The target is glutaredoxin from Cytophagia.

Target sequence: MQFHPNEMFLLYNPQSSDGKKTKAMALDICSNINEVDSLNEKFGPTYWKEVITMLGVEPMALLDQSHPDFKSKVGSQTYTMTGWLDVIMHNPQLIKNPIAIFNGKAIICHQPADILKLGTPKSASKVLPHLKREE

Starting minibinder sequence: MKSPEELYHIGKRIAFEYLFKNNPLYSALNEGDDNHTDEVFAQLRKDARALAVELMEEMMEEQRRAQ

Structure prediction before any mutation:
């Protein structure tokens, strides 16, 4: 499964204040957003494996260890990749959000403004044309 | 020494965080009608970009003075 280069993948909670703020800022980066409700996604294990790979993290890093269900659903056990993907697929409430992927870069947002890390300084040229001066 | 584009990028994060915290129009946006939210968020992005330009210009001035 590949992520489209001109589309932002945004896994978030659209009912939350932080989710709404994150989307508002994401629209400053990209108008073409594939919005996915974090509690209503049905991704398969191949999709999640791609997400983990792009994030460059261990699978546990996708999970909210402070969630009340974490201890009972995950515990302190070490899982294989297949085991981690099974945990992720069956426990969407444990998955951290927002997660965003854009133009080959993936992040987990710990706060709404983290989404702006997917923007680049070169995109500023669209807003600041008077700063495009030749030498 | 940072470029104007890099300073704008830094300023934009500061601007969004400031507006969400301190502007009553934006700080109360946690509940309500999605249609009204879309229009308000479009204005928020406009305000954030304008403030980011001002912050960038201030930071450029500070860089020049620190030389």

All structures and binding effects here are computed predictions, so experiments might show something different.

Is the binder substitution H36P affinity-enhancing, affinity-reducing or affinity-neutral?

Prediction: Affinity-enhancing, and this variant becomes the working design. Neither histidine nor proline at this loop position makes steady contact with the target. Elsewhere, binder Leu29 and Asp34 gain contacts with target Lys20, while binder Glu17 leaves target Ala113. Proline restricts the backbone, so it may help by shaping the loop.

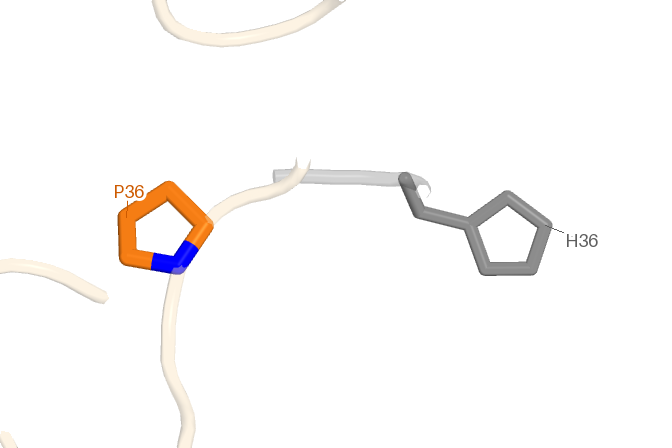
H36P, with the old side chain gray and the new one orange; target residues, blue in other close-ups, are too distant to appear. Only one of the repeated predictions is pictured each time, with dashes for its possible hydrogen bonds; the text follows the consensus of the predictions, so the two can differ.

Following F20M, how does the binder compare with the working design?

Prediction: It binds far worse. In the binder's first helix, Phe20 rests against target Lys21, Ala24 and Met25. With methionine there, the binder cannot be placed reliably, suggesting that this patch needs the broad, rigid face of a ring. Phe20 stays.

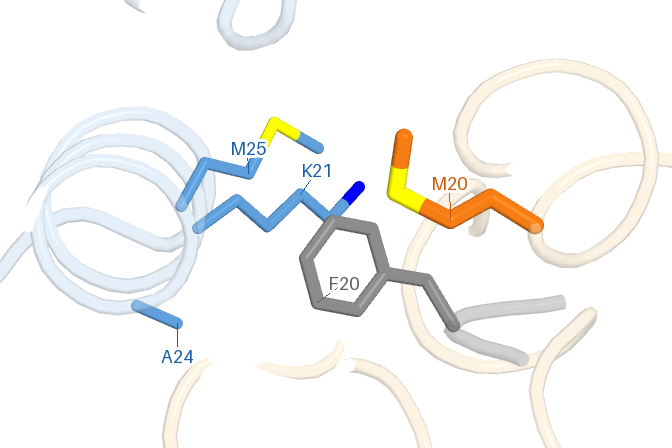
F20M beside target Lys21, Ala24 and Met25.

Is complex formation favoured or disfavoured by R49L?

Prediction: Strongly disfavoured. Arg49, in the binder's second helix, forms a salt bridge with target Asp28, hydrogen-bonds to its backbone and lies against target Val127. Leucine's side chain can supply neither polar interaction, which may explain why no convincing complex emerges.

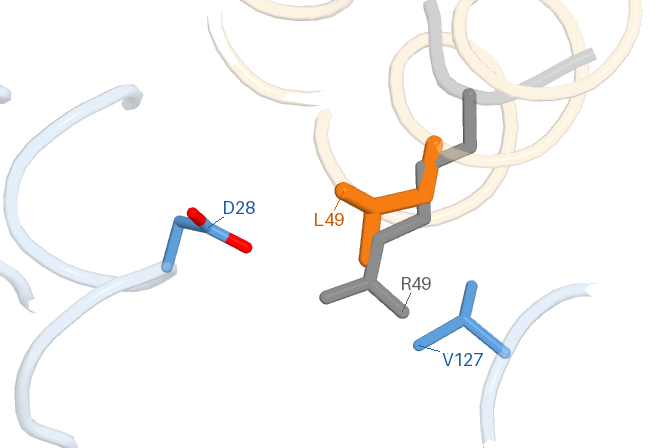
R49L with target Asp28 and Val127.

What does F20K do to binding?

Prediction: It severely impairs binding. The binder gives up the ring that covers target Lys21, Ala24 and Met25, and its placement becomes uncertain. A positive charge is probably a poor match for a largely nonpolar patch bordered by a target lysine.

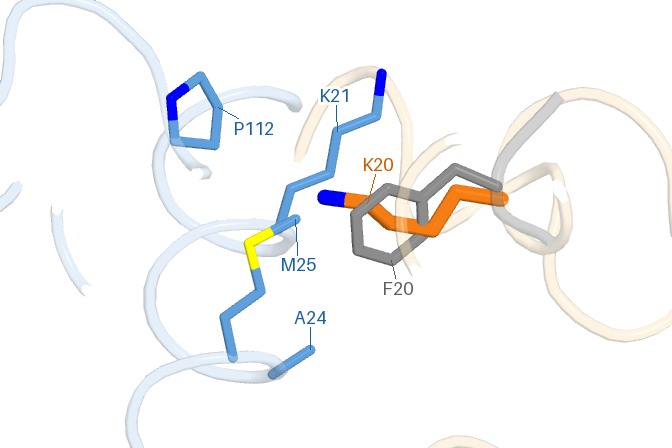
F20K near target Lys21, Ala24, Met25 and Pro112.

Does the D33S variant gain or lose affinity for the target?

Prediction: It loses a great deal of affinity. Asp33, in the binder's loop, only grazes target Lys20, and serine makes no lasting contact. Yet the binder shifts, and its Tyr8 comes away from target Val127 and Leu128. The direct contacts do not explain so large an effect; aspartate may support the loop's shape or complement the target's nearby positive charge.

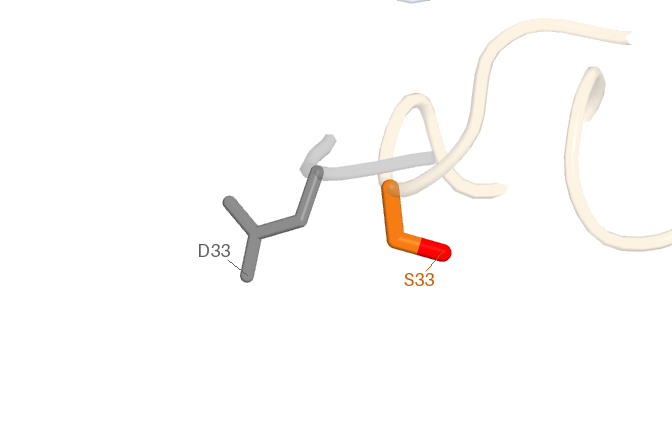
D33S, with no target residue near enough to be drawn.

Does the R45N variant show enhanced affinity over the working design?

Prediction: No, diminished. Arg45, in the binder's second helix, leans on target Leu27 and Asp28. Asparagine keeps that packing and adds hydrogen bonds to the backbone of target Ala24 and Asp28, so the contacts do not account for the decline. Losing a positive charge near Asp28 may cost more than the new bonds return.

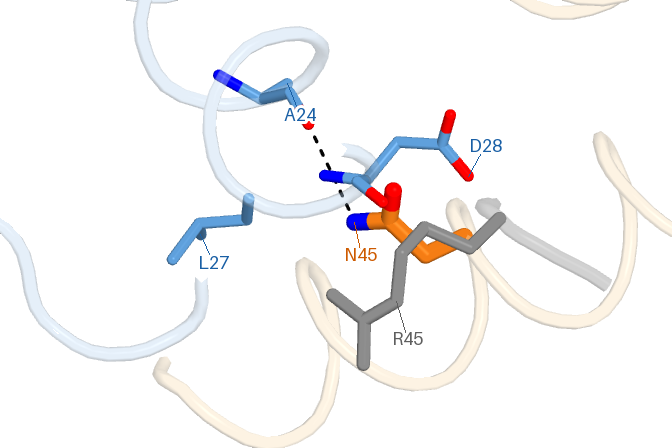
R45N alongside target Ala24, Leu27 and Asp28.

How would you categorise R49M: affinity-enhancing, affinity-reducing or affinity-neutral?

Prediction: Strongly affinity-reducing. Methionine only brushes target Asp28, where binder Arg49 makes a salt bridge and a hydrogen bond, and the contact with target Val127 goes too. Together with the leucine variant, this suggests that nonpolar bulk cannot replace arginine's charged tip.

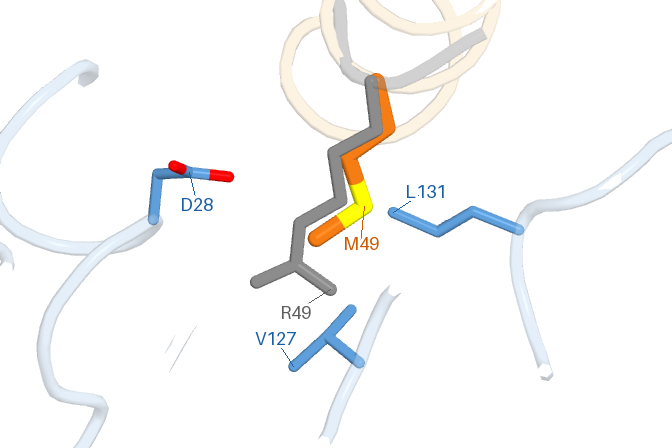
R49M with target Asp28, Val127 and Leu131.

With L29H in place, does the binder bind better than the working design, worse or comparably?

Prediction: It binds far worse. Leu29, in the binder's loop, sits against target Lys20 and uses its backbone to hydrogen-bond to target Ser17. Histidine scarcely reaches Ser17, and binder Gly32 loses its bond to target Lys20. The more polar side chain seems unable to keep the loop seated.

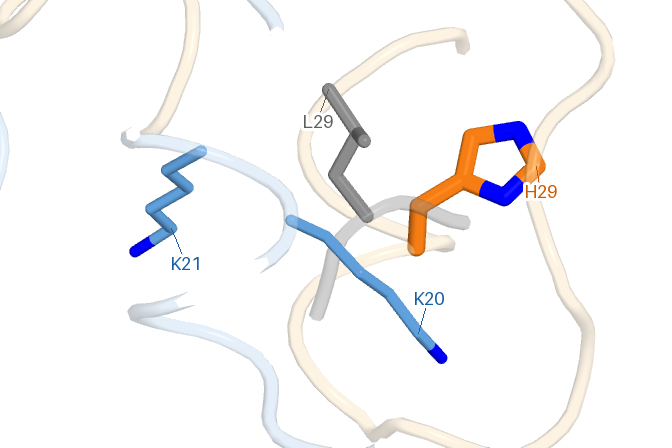
L29H beside target Lys20 and Lys21.

Does E5A favour or disfavour formation of the complex?

Prediction: Neither; formation is about the same. In the binder's first helix, Glu5 touches target Ala124, whereas alanine touches target Pro121, and binder His9 picks up target Gly119. The acidic group appears dispensable, but with no clear gain the working design keeps Glu5.

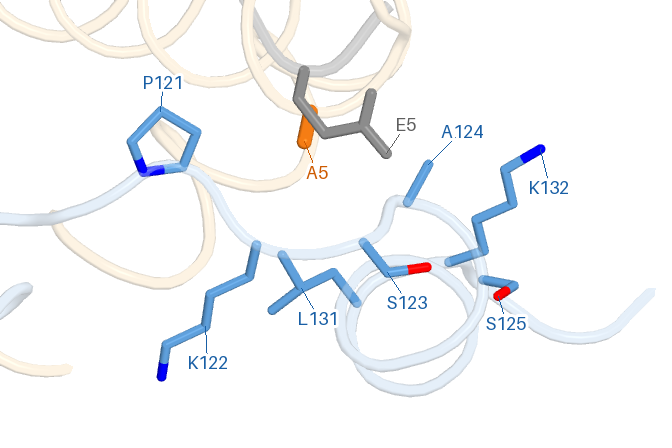
E5A with nearby target residues, including Pro121 and Ala124.

What effect does G32Y have on binding?

Prediction: It greatly impairs binding. The backbone of Gly32, in the binder's loop, hydrogen-bonds to target Lys20. The tyrosine variant has no dependable bound arrangement, perhaps because a bulky ring cannot fit where the loop runs so close to the target.

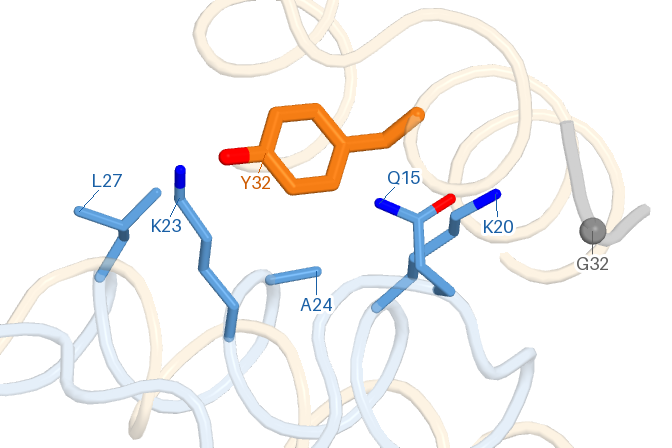
G32Y among target Gln15, Lys20, Lys23, Ala24 and Leu27.

Is affinity gained or lost in the R45M variant?

Prediction: Much affinity is lost. Binder Arg45 lies against target Leu27 and Asp28, and although methionine is also long and flexible, it yields no trustworthy complex. Both replacements at this position remove a positive charge, which points to an electrostatic role beside Asp28.

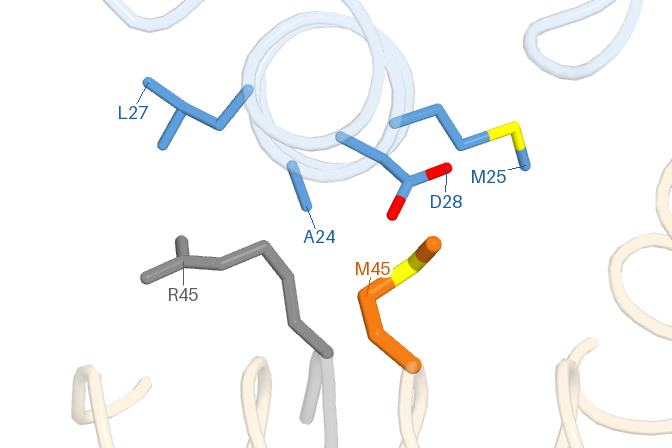
R45M near target Ala24, Met25, Leu27 and Asp28.

Does G32D enhance affinity over the working design?

Prediction: Yes, and the substitution is carried forward. Where binder Gly32 bonds through its backbone to target Lys20, Asp32 hydrogen-bonds to the backbone of target Ser17. Binder Ala28 and Pro36 now engage Lys20, and binder Phe16 reaches target Ala24. Unlike tyrosine, a short acidic side chain plausibly fits here and suits the lysine-rich surroundings.

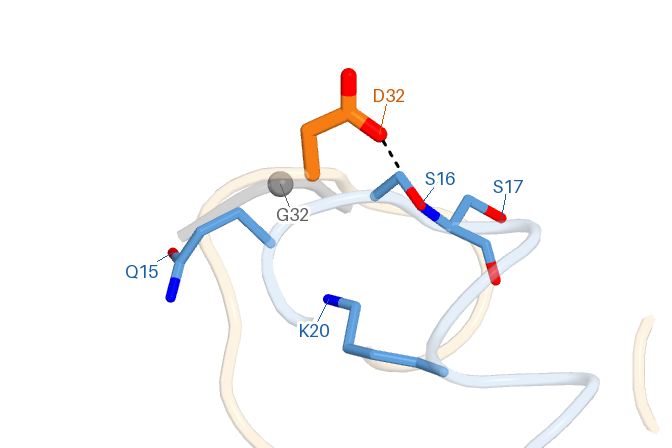
G32D with target Gln15, Ser16, Ser17 and Lys20.

Would you class N30R as affinity-enhancing, affinity-reducing or affinity-neutral?

Prediction: Sharply affinity-reducing. Asn30, in the binder's loop, hydrogen-bonds to target Lys21. With arginine, the binder finds no well-defined position on the target. The likely reason is that a compact hydrogen-bond acceptor gives way to a long, positive side chain facing another positive charge.

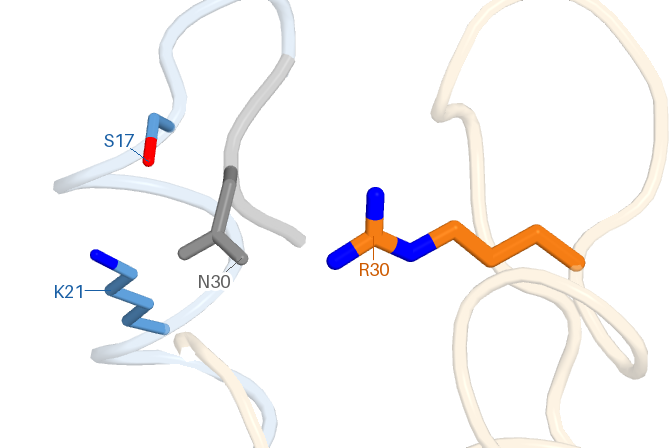
N30R beside target Ser17 and Lys21.

After E31D, how does binding compare with that of the working design?

Prediction: The variant binds comparably. Either residue at this binder loop position hydrogen-bonds to target Lys20 through its backbone, although binder Phe16 loses touch with target Ala24 in the variant. With the bond and the charge preserved, side-chain length seems to matter little. Glu31 stays.

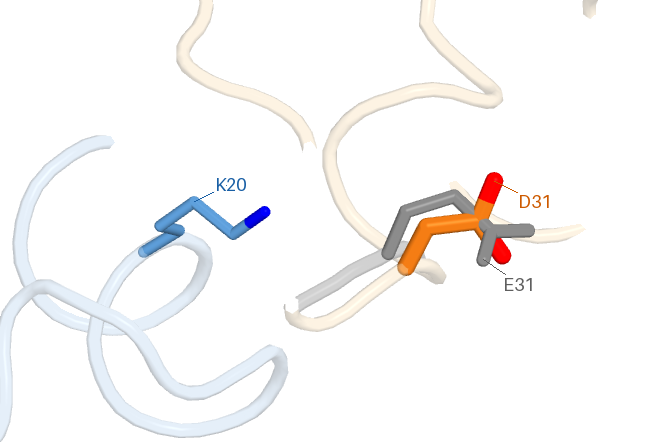
E31D next to target Lys20.

Is association with the target favoured or disfavoured by L29F?

Prediction: Favoured, and Phe29 joins the working design. It keeps leucine's backbone hydrogen bond to target Ser17 and its packing against target Lys20 and Lys21, and extends to target Ala24. Farther away, target Leu128 trades binder Val53 for binder Glu5, and binder His9 loses a bond to target Thr120. The larger nonpolar ring probably covers the target helix more fully, in a way that the polar ring of histidine does not.

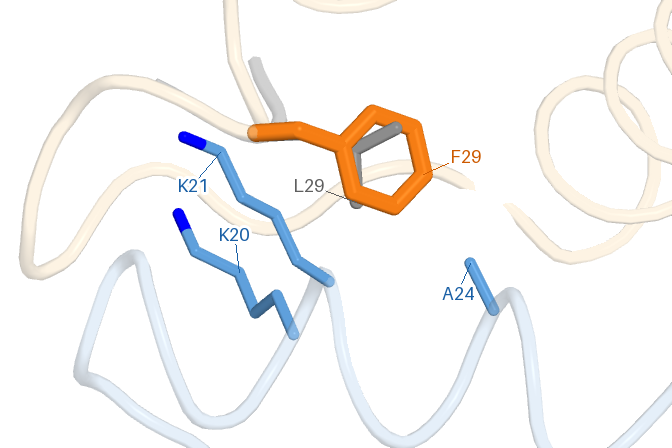
L29F alongside target Lys20, Lys21 and Ala24.

How does F29S affect binding?

Prediction: It badly impairs binding. Serine gives up the ring's packing against target Lys20, Lys21 and Ala24 and only skims target Ser17. The binder shifts, and its Ala28 loses a hydrogen bond to target Lys20. New contacts from the binder's helices apparently cannot make up for the missing hydrophobic anchor, so Phe29 remains.

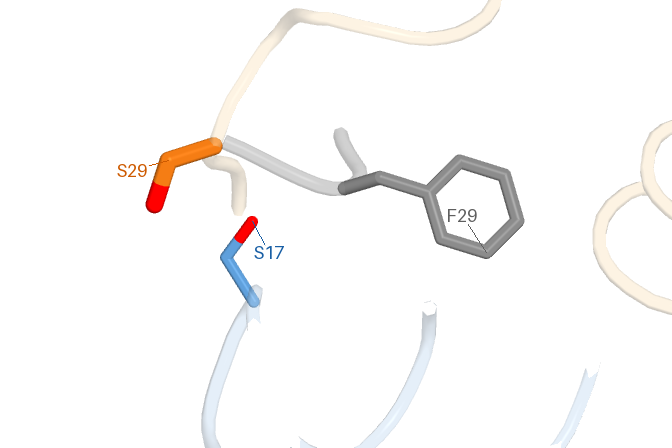
F29S near target Ser17.

Does the binder gain or lose affinity with H9Q?

Prediction: Neither; affinity is roughly unchanged. His9, in the binder's first helix, hydrogen-bonds to the backbone of target Leu116 and rests against that residue and target Gly119. Glutamine makes only glancing contact with target Thr120 and Ala124, so histidine's interactions may contribute little overall. The working design keeps His9.

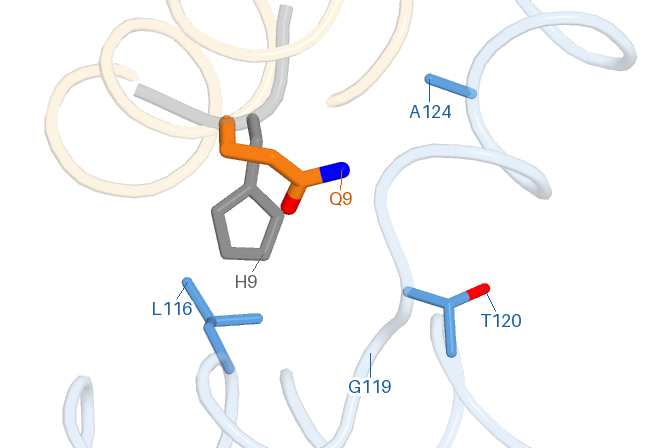
H9Q with target Leu116, Gly119, Thr120 and Ala124.

The best design overall combines H36P, G32D and L29F, and is predicted to bind far better than the starting binder, with a confidently modelled interface.

Final sequence: MKSPEELYHIGKRIAFEYLFKNNPLYSAFNEDDDNPTDEVFAQLRKDARALAVELMEEMMEEQRRAQ

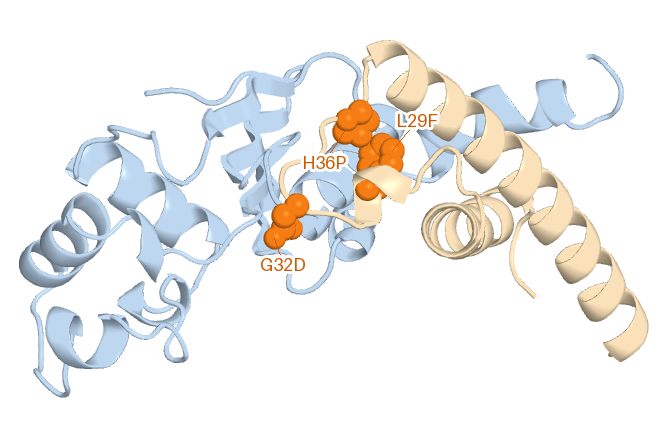
The final complex, with the target pale blue, the binder pale orange and the side chains that differ from the start as orange spheres.

For this target, the predictions favour hydrophobic rings against the helix running from Lys20 to Met25. Binder Phe20 and Phe29 provide them, with Phe16 and Phe41 alongside. Near target Asp28 they favour arginine at binder positions 45 and 49, with binder Lys12 adding another salt bridge. In the binder's loop, which faces target Gln15, Ser17, Lys20 and Lys21, they favour short hydrogen-bonding or acidic side chains (Asn30, Asp32 and Asp33) and proline at position 36. Binder positions 5, 9 and 31 each tolerate the one alternative tried.

The changes to avoid in the binder, according to these predictions, are a flexible chain in place of the ring at 20, polar residues at 29, a long positive side chain at 30, a bulky ring at 32, serine at 33, and loss of the positive charge at 45 or 49.